# Side-chain replacements in a minibinder against antibiotic biosynthesis monooxygenase

The target is antibiotic biosynthesis monooxygenase from Actinomycetes.

Target sequence: MAYVVLATWIAKPGEADAIRKILETVTPGNRAEEKVLAFQAHVSKDDPNTFVLYEKYADASGYADHRGTEAFKTHVLGDAIPRLADRTVREFETIE

Starting binder sequence: MSSAEEILELLEEAEKESVELLKSEGASEEIIEKLKRNFEEAKRLAAEGSPKLVDFLYEVIEDMARENNFRLTEILADLIKGIVAVL

This is the structural model for those sequences.
Amino acid sequence: MAYVVLATWIAKPGEADAIRKILETVTPGNRAEEKVLAFQAHVSKDDPNTFVLYEKYADASGYADHRGTEAFKTHVLGDAIPRLADRTVREFETIE
Amino acid sequence: MSSAEEILELLEEAEKESVELLKSEGASEEIIEKLKRNFEEAKRLAAEGSPKLVDFLYEVIEDMARENNFRLTEILADLIKGIVAVL
């Protein structure tokens, strides 16, 4: 079984370009993390302020490791999160 | 001024700003007291010169983000930038 995180980010008005660039910046490093099996950010075709992040980890410790990285702290917590109007995070296990 | 004294001053200013924001939004005393406890722990870490101060503040930001309190996350993100510049 794998551990999946589905996050929805709604950017504040005027912040969508910054959010997109942050996601572009962090994606290669996120994909290189040992326990990350997949990481893909998406922007809504109907609303340029809405982003969906699909994250797949080998197990829950992979998600914990991800949140402890310097990239997550600086780029996500310290930069992206303050630019959001809304954020949801939902966690799943894959049906084998 | 020592870096520890400068960091404590930044924490005091950020706490004051955060409390004022919560009061202006009508936050409960329970929520305001929780925020004050987080700042009290941050001040202890700063006074001890603990290398865990910045990580602790990021944990506070993550908790605020889970509660969708993004205006507070702006204050804390700016605080962290100020602390790192002093270190």
């Amino acid at each position: 079984m794998a551990y999946v995180v589905l996050a929805t980010w709604i950017a504040k008005p005027g912040e969508a370009d910054a959010i997109r660039k942050i996601l572009e910046t962090v994606t290669p490093g996120n994909r290189a993390e040992e326990k990350v099996l997949a990481f893909q950010a998406h922007v809504s075709k109907d609303d340029p302020n809405t982003f969906v992040l699909y994250e797949k980890y080998a197990d829950a410790s992979g998600y914990a490791d991800h949140r402890g990285t310097e990239a997550f702290k600086t780029h996500v917590l310290g930069d992206a999160i303050p630019r959001l109007a809304d954020r949801t995070v939902r966690e799943f296990e894959t049906i084998e | 001024m020592s870096s520890a004294e400068e960091i404590l001053e930044l924490l005091e200013e950020a706490e004051k700003e955060s409390v004022e924001l919560l009061k202006s939004e009508g936050a409960s005393e329970e929520i305001i007291e929780k925020l004050k406890r987080n700042f009290e722990e941050a001040k202890r870490l700063a006074a001890e010169g603990s290398p865990k101060l910045v990580d602790f503040l990021y944990e506070v930001i993550e908790d605020m983000a889970r509660e969708n309190n993004f205006r507070l996350t702006e204050i804390l993100a700016d605080l962290i930038k100020g602390i790192v510049a002093v270190l």

All structures and binding outcomes described here are computed predictions, not measurements.

## 1. What happens on changing alanine 65 to leucine?

Prediction: The mutant is expected to be a weaker binder than the starting design, which remains the reference, meaning the best design so far.

Ala65, in the binder's third helix, rests against target Ile81. With leucine there, the binder cannot be placed reliably on the target. Both side chains are nonpolar, so leucine's extra bulk is the likely problem.

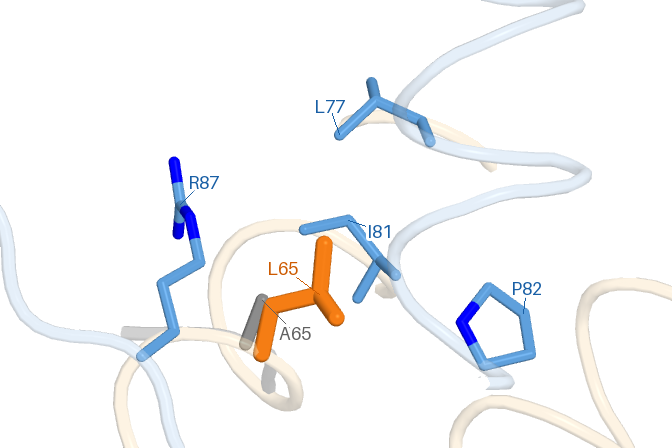
Alanine 65 to leucine, laid onto the earlier pose, with the old side chain in gray, the new one in orange, and target Leu77, Ile81, Pro82 and Arg87 in blue. Each close-up shows one of several predicted models, with close polar atoms joined by dashes; the text follows the consensus of the predictions, so the two can differ.

## 2. What does aspartate 55 to tryptophan do?

Prediction: Computed affinity decreases, and the reference stays as it is.

Asp55, also in helix 3, forms a salt bridge with target Lys73 but lies near the negative target Glu70. Tryptophan removes the charge behind both attraction and repulsion, and the binding arrangement becomes uncertain. The bridge may outweigh the repulsion, or the large ring may fit poorly.

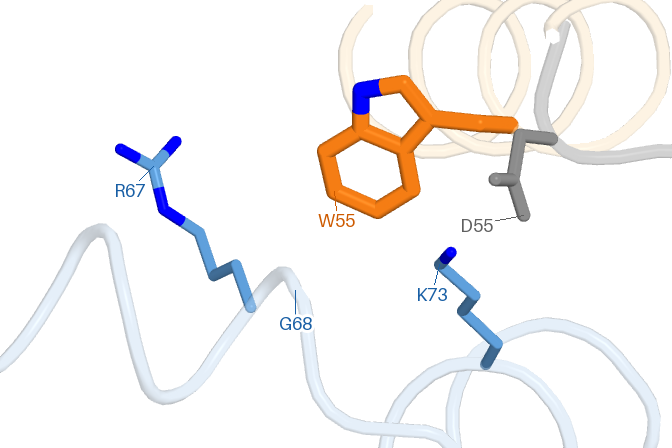
Aspartate 55 to tryptophan, with target Arg67, Gly68 and Lys73.

## 3. How does glutamate 74 to arginine fare?

Prediction: This mutant is predicted to bind far more tightly and becomes the reference.

Glu74, in binder helix 4, makes a salt bridge with target Lys12. Arginine gives that up and lies against target Pro82, close to the like-charged target Arg83. Elsewhere, binder Ile61 gains contact with target Ile81, and binder Asn68 gains a hydrogen bond to the backbone of target Arg87. Charge alone would argue against this replacement, so the benefit plausibly comes from better seating across the interface.

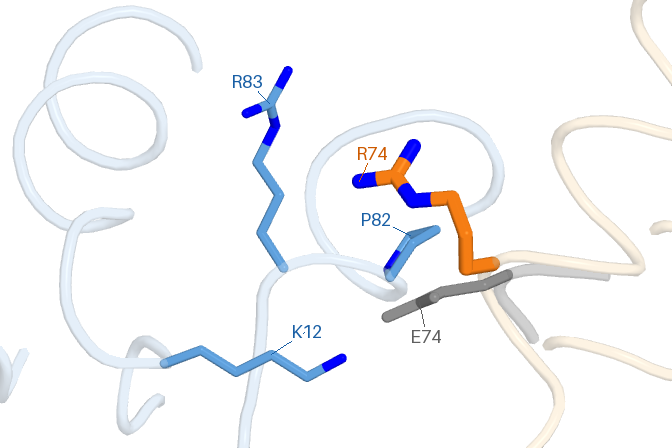
Glutamate 74 to arginine, with target Lys12, Pro82 and Arg83.

## 4. What is the effect of glutamate 62 to leucine?

Prediction: The mutant badly underperforms the new reference in silico, so Glu62 stays.

From helix 3, Glu62 pairs with the positive target Arg67 and also touches target Leu77. Leucine could supply nonpolar contact but cannot form a salt bridge, which may explain why no dependable complex emerges.

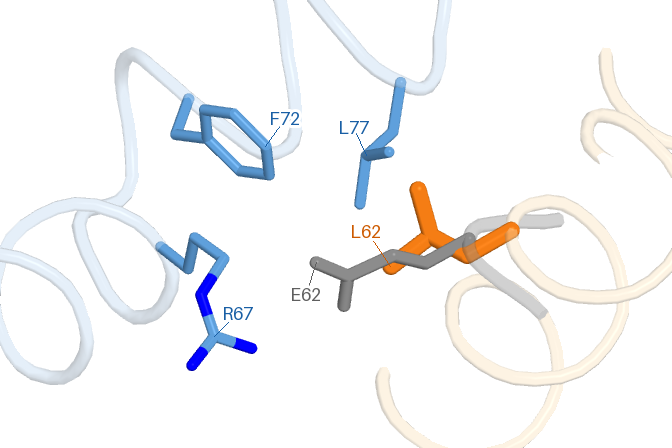
Glutamate 62 to leucine, laid onto the earlier pose, with target Arg67, Phe72 and Leu77.

## 5. What follows from phenylalanine 70 to valine?

Prediction: Modelled affinity decreases sharply, and the replacement is dropped.

Phe70 sits in the binder loop between helices 3 and 4, where it meets target Ile81, Leu84, Asp86 and Arg87. The valine mutant has no well-defined position on the target. Although hydrophobic, valine is probably too short to cover the surface that the ring spans.

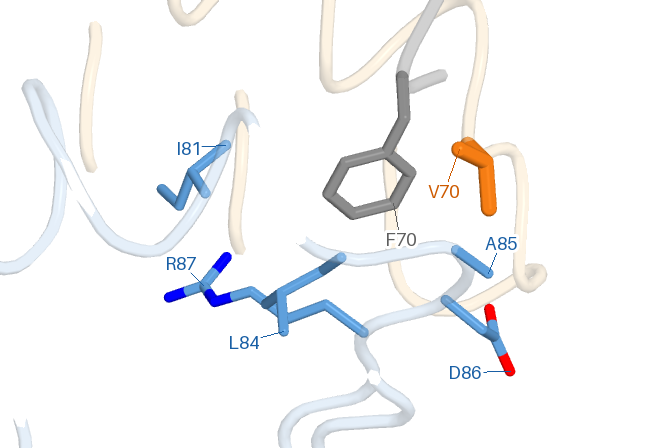
Phenylalanine 70 to valine, with target Ile81, Leu84, Ala85, Asp86 and Arg87.

## 6. How does alanine 77 to glutamine compare?

Prediction: A much weaker binder is expected, and the reference keeps Ala77.

This helix 4 alanine sits against target Gly78. Glycine has no side chain, so it lets a neighboring helix come very close. Glutamine is longer and polar, and may prevent that approach; the mutant's placement is left in doubt.

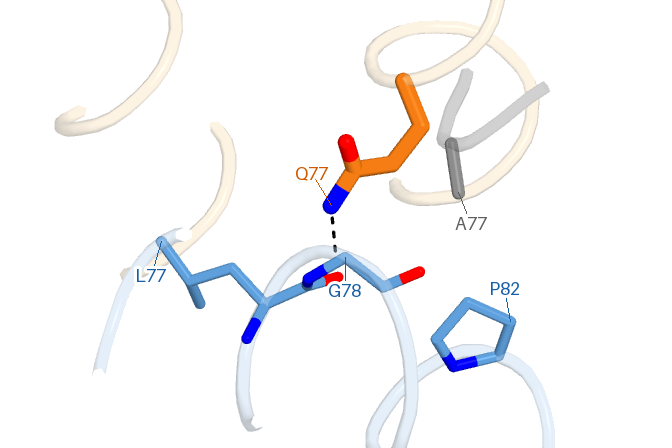
Alanine 77 to glutamine, with target Leu77, Gly78 and Pro82.

## 7. What does isoleucine 61 to methionine do?

Prediction: The mutant is predicted to bind far more weakly and is set aside.

Ile61, in helix 3, nestles against target Leu77 and Ile81. Methionine is similar in size and also nonpolar, yet gives no trustworthy bound structure. This patch may need the stiffer, branched shape of isoleucine.

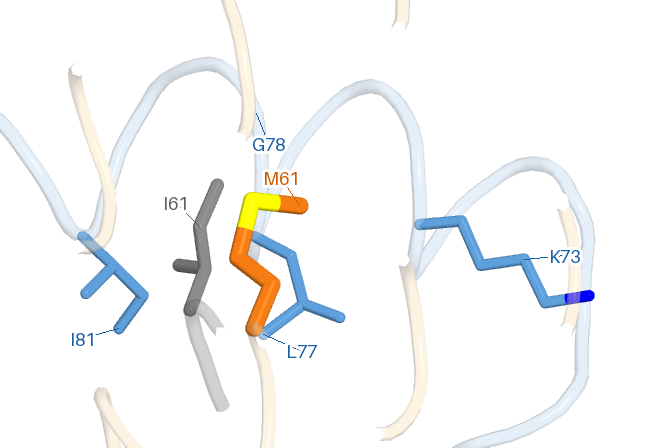
Isoleucine 61 to methionine, with target Lys73, Leu77, Gly78 and Ile81.

## 8. What happens with alanine 77 to tyrosine?

Prediction: It underperforms by a wide margin in silico, leaving the reference unchanged.

A large ring replaces the methyl group facing target Gly78, and the binder no longer docks convincingly. Glutamine and tyrosine differ chemically but are both much bigger than alanine, which points to a shortage of room.

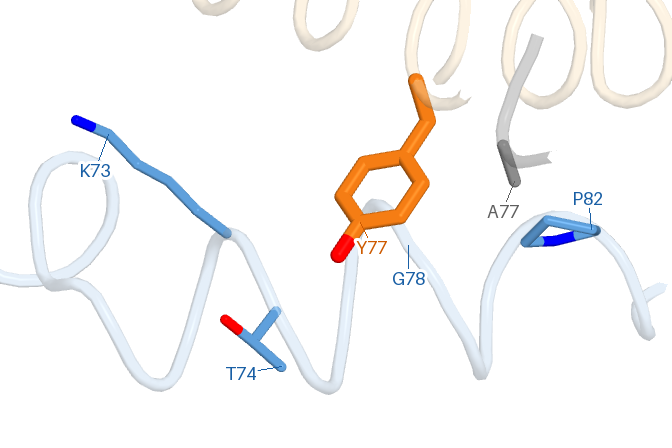
Alanine 77 to tyrosine, with target Lys73, Thr74, Gly78 and Pro82.

## 9. How does asparagine 68 to glutamate fare?

Prediction: Computed affinity decreases steeply, so glutamate is not kept.

Asn68, in the binder loop, hydrogen bonds to target Asp86 and to the backbone of target Arg87. Glutamate finds no lasting partner on the target. Its charged side chain cannot donate hydrogen bonds as asparagine does, and Asp86 probably repels it.

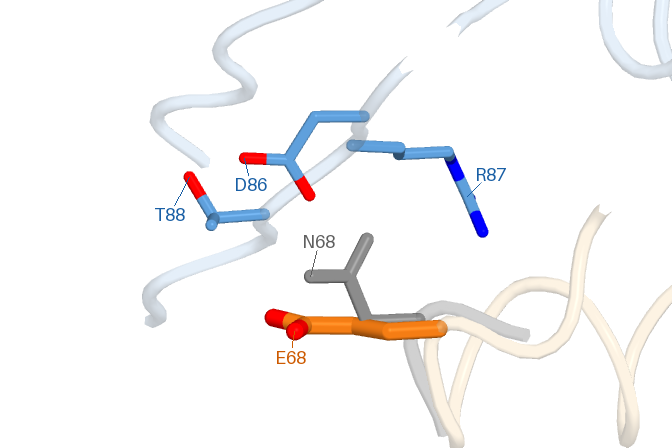
Asparagine 68 to glutamate, with target Asp86, Arg87 and Thr88.

## 10. What is the effect of tyrosine 58 to methionine?

Prediction: The mutant is expected to be a far weaker binder, and Tyr58 stays.

This helix 3 tyrosine lies against target Lys73 and Leu77. With methionine, it is unclear where the binder sits. A flat ring offers a broad surface to the carbon chains of lysine and leucine, which a slim, flexible side chain may not match.

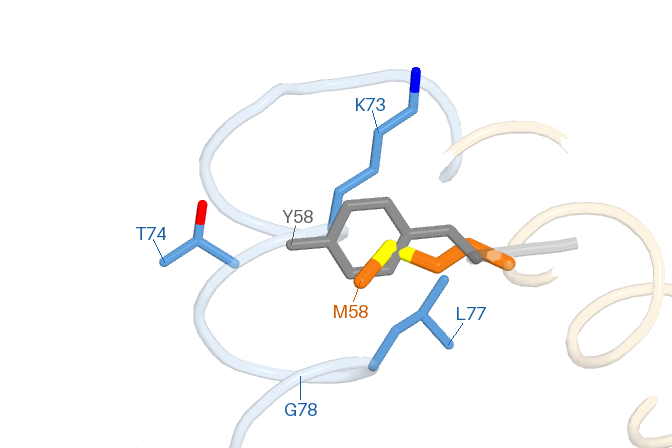
Tyrosine 58 to methionine, with target Lys73, Thr74, Leu77 and Gly78.

## 11. What follows from asparagine 68 to lysine?

Prediction: Modelled affinity increases, and Lys68 joins Arg74 in the reference.

Lysine keeps the hydrogen bond to the backbone of target Arg87, trades the hydrogen bond with target Asp86 for a salt bridge, and adds a hydrogen bond to target Thr88. Together with the glutamate result, this suggests that the target strand favors a positive hydrogen bond donor here.

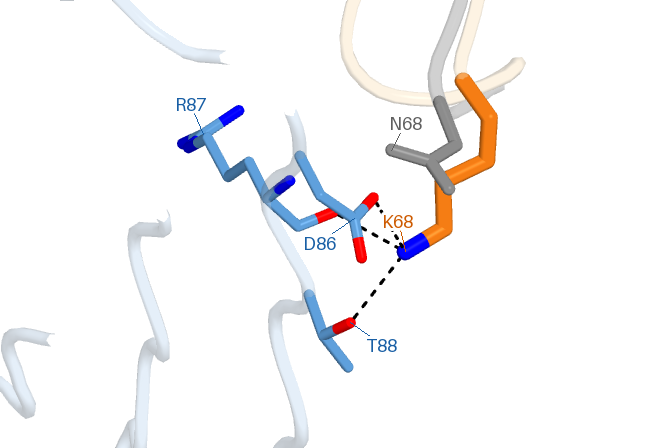
Asparagine 68 to lysine, with target Asp86, Arg87 and Thr88.

## 12. How does asparagine 69 to glutamine compare?

Prediction: Computed affinity is essentially unchanged, and the reference keeps Asn69.

Neither amide engages the target consistently from this loop position. Binder Ile61 loses touch with target Ile81, and binder Lys68 loses its hydrogen bond to target Thr88, with no evident cost. Not every change in modelled contacts alters the outcome.

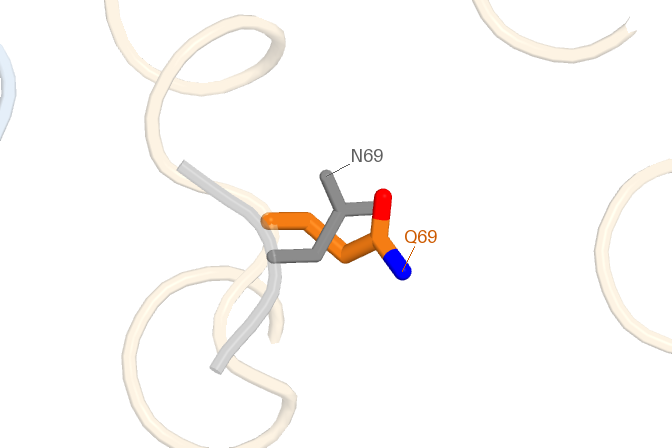
Asparagine 69 to glutamine, with no target residue near enough to draw.

## 13. What does threonine 73 to isoleucine do?

Prediction: The mutant is predicted to bind much more weakly and is not carried forward.

Threonine and isoleucine both reach target Ile81 and Pro82 from helix 4. The differences lie nearby: binder Ile61 and Ala65 lose contact with target Ile81, while binder Ala77 switches from target Gly78 to Pro82. The larger side chain seems to keep its own contacts at its neighbors' expense.

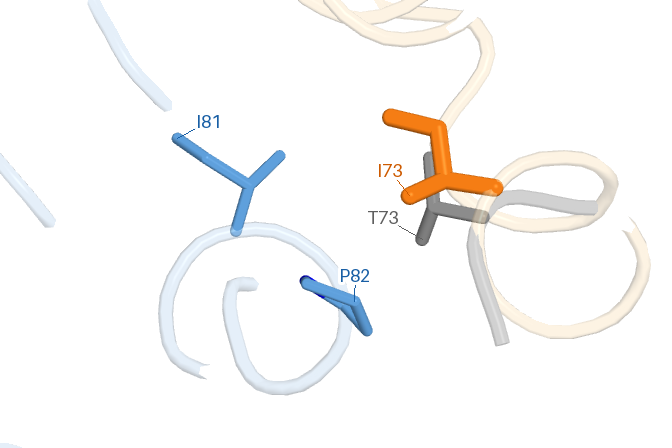
Threonine 73 to isoleucine, with target Ile81 and Pro82.

## 14. What happens with arginine 66 to asparagine?

Prediction: This mutant outperforms the reference in silico and replaces it, carrying Asn66, Lys68 and Arg74.

In helix 3, Arg66 holds a positive charge near the equally positive target Arg67. Neutral asparagine removes that pairing and hydrogen bonds to target Arg87. Both effects could help, and this mutant cannot separate them.

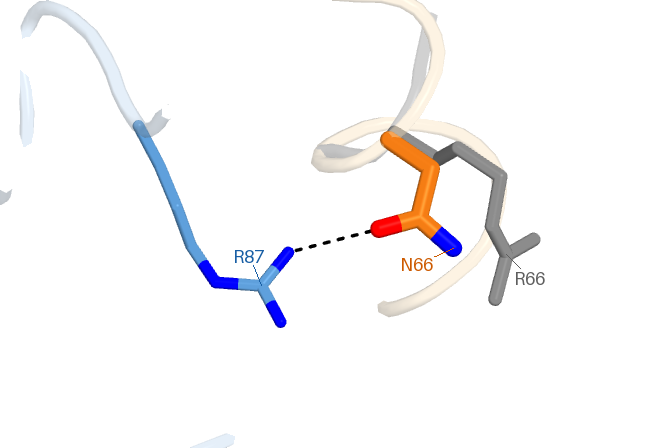
Arginine 66 to asparagine, with target Arg87.

## 15. How does tyrosine 58 to arginine fare?

Prediction: Expected affinity decreases greatly, so the reference stands.

Arginine still touches target Lys73 but loses target Leu77, and the binder shifts. Binder Asp55 loses its salt bridge to Lys73, and binder Ile61 leaves target Leu77 and Ile81. Binder Glu67 now reaches target Val89 but sits near the like-charged target Glu91, while binder Arg74 approaches target Lys12. Swapping a ring for a positive charge beside Lys73 appears to unseat helix 3.

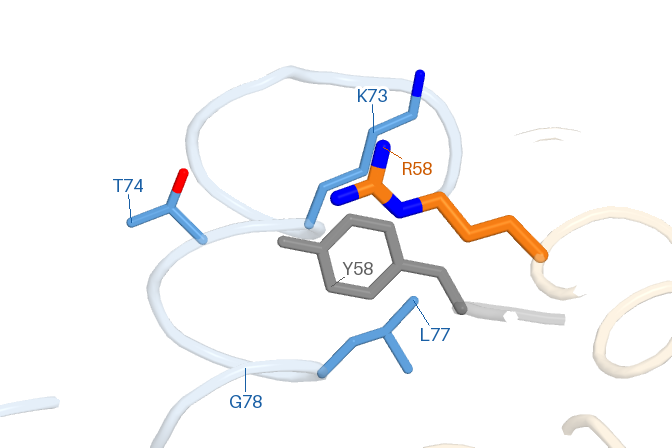
Tyrosine 58 to arginine, with target Lys73, Thr74, Leu77 and Gly78.

## 16. What is the effect of threonine 73 to phenylalanine?

Prediction: A far weaker binder is expected, and Thr73 is retained.

Threonine fits against target Ile81 and Pro82, whereas phenylalanine leaves the complex poorly defined. As with isoleucine, added nonpolar bulk does not help, even facing nonpolar residues. The space is probably too tight.

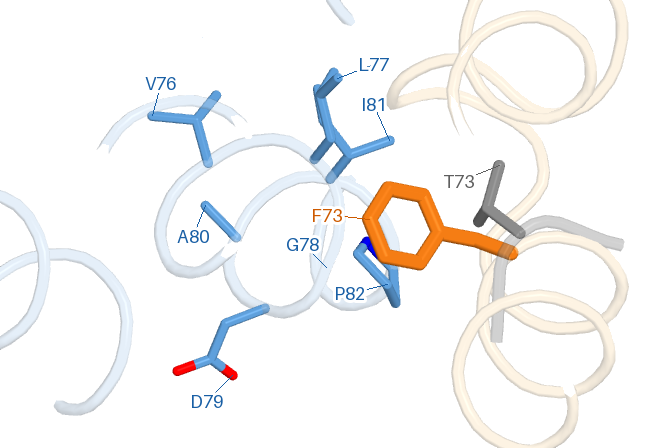
Threonine 73 to phenylalanine, laid onto the earlier pose, with target residues Val76 through Pro82.

## 17. What follows from tyrosine 58 to tryptophan?

Prediction: The mutant underperforms heavily in silico and is dropped.

Tryptophan keeps tyrosine's contacts with target Lys73 and Leu77 and extends to target Gly78. However, binder Ile61 parts from target Ile81, and binder Lys68 loses its hydrogen bonds to target Thr88 and the Arg87 backbone. The bigger ring may disturb the overall fit, though mutant 12 tolerates some of the same losses, so the contacts are only a partial explanation.

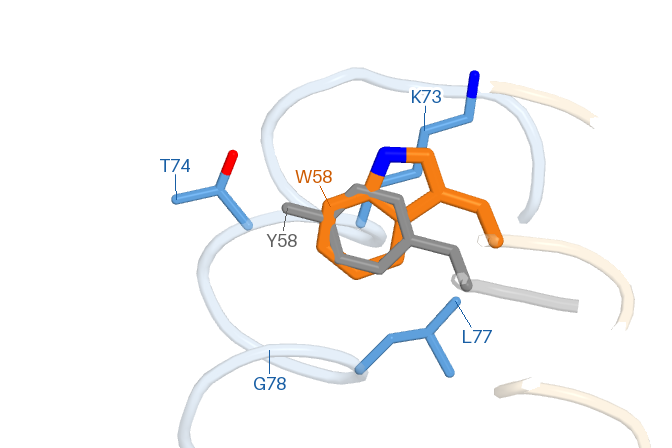
Tyrosine 58 to tryptophan, with target Lys73, Thr74, Leu77 and Gly78.

## 18. How does arginine 74 to valine compare?

Prediction: The mutant is predicted to bind more weakly, and Arg74 stays.

Valine meets target Ile81 instead of Pro82, and the binder repositions. Binder Asn66 gains contact with target Arg67 and a backbone hydrogen bond to target Arg87, and binder Glu67 forms a salt bridge with Arg67. In exchange, binder Asp55, Ile61 and Glu62 lose their respective contacts with target Lys73, Ile81 and Leu77. Arginine's reach to Pro82, which neither valine nor glutamate reproduces, may steady the more favorable arrangement.

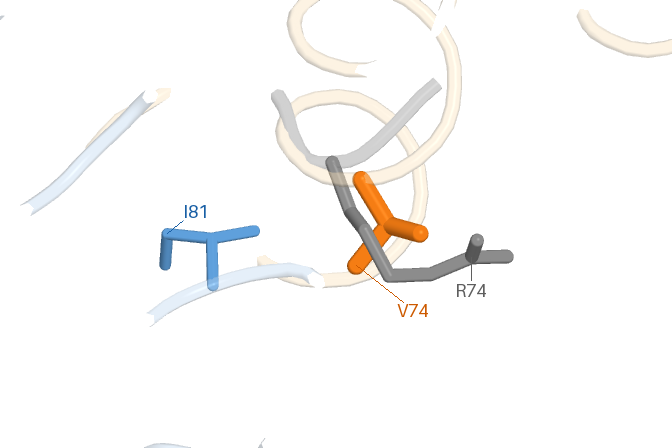
Arginine 74 to valine, with the old binder laid onto the new pose beside target Ile81.

## What this target wants from a binder

The best design overall is mutant 14, which combines glutamate 74 to arginine, asparagine 68 to lysine and arginine 66 to asparagine. It is predicted to bind far more tightly than the starting design, and its interface is modelled with confidence.

Final binder sequence: MSSAEEILELLEEAEKESVELLKSEGASEEIIEKLKRNFEEAKRLAAEGSPKLVDFLYEVIEDMANEKNFRLTRILADLIKGIVAVL

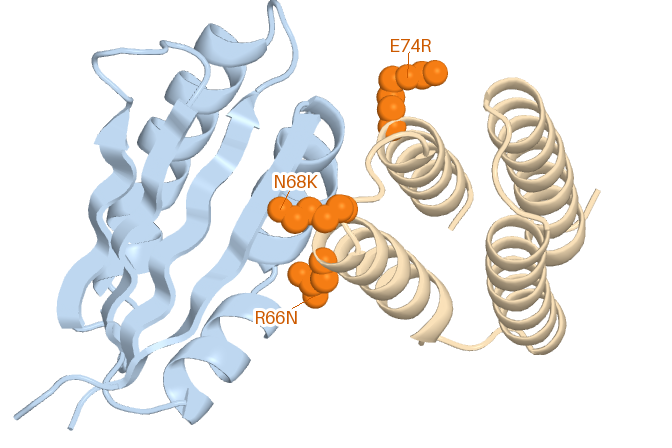
The final complex, with the target in pale blue, the binder in pale orange and the side chains that differ from the start as orange spheres.

The predictions favor a close fit around the target's helical patch of Leu77, Gly78, Ile81 and Pro82. On the binder, that means the rings of Tyr58 and Phe70, the branched Ile61, and small side chains at Ala65, Thr73 and Ala77. Arg74 adds a long side chain against target Pro82.

Around this core, they favor matched polar partners. Binder Asp55 and Glu62 supply negative charges for target Lys73 and Arg67, while binder Lys68 supplies a positive charge for target Asp86 and hydrogen bonds along that strand. A neutral Asn66 on the binder suits target Arg87.

The predictions argue against extra bulk at binder positions 65, 73 and 77, nonpolar replacements for the acids at 55 and 62, a negative charge at 68 and a positive one at 66. They also disfavor a small side chain at 70 and every substitute tried at 58 and 61, where shape seems to matter as much as chemical class.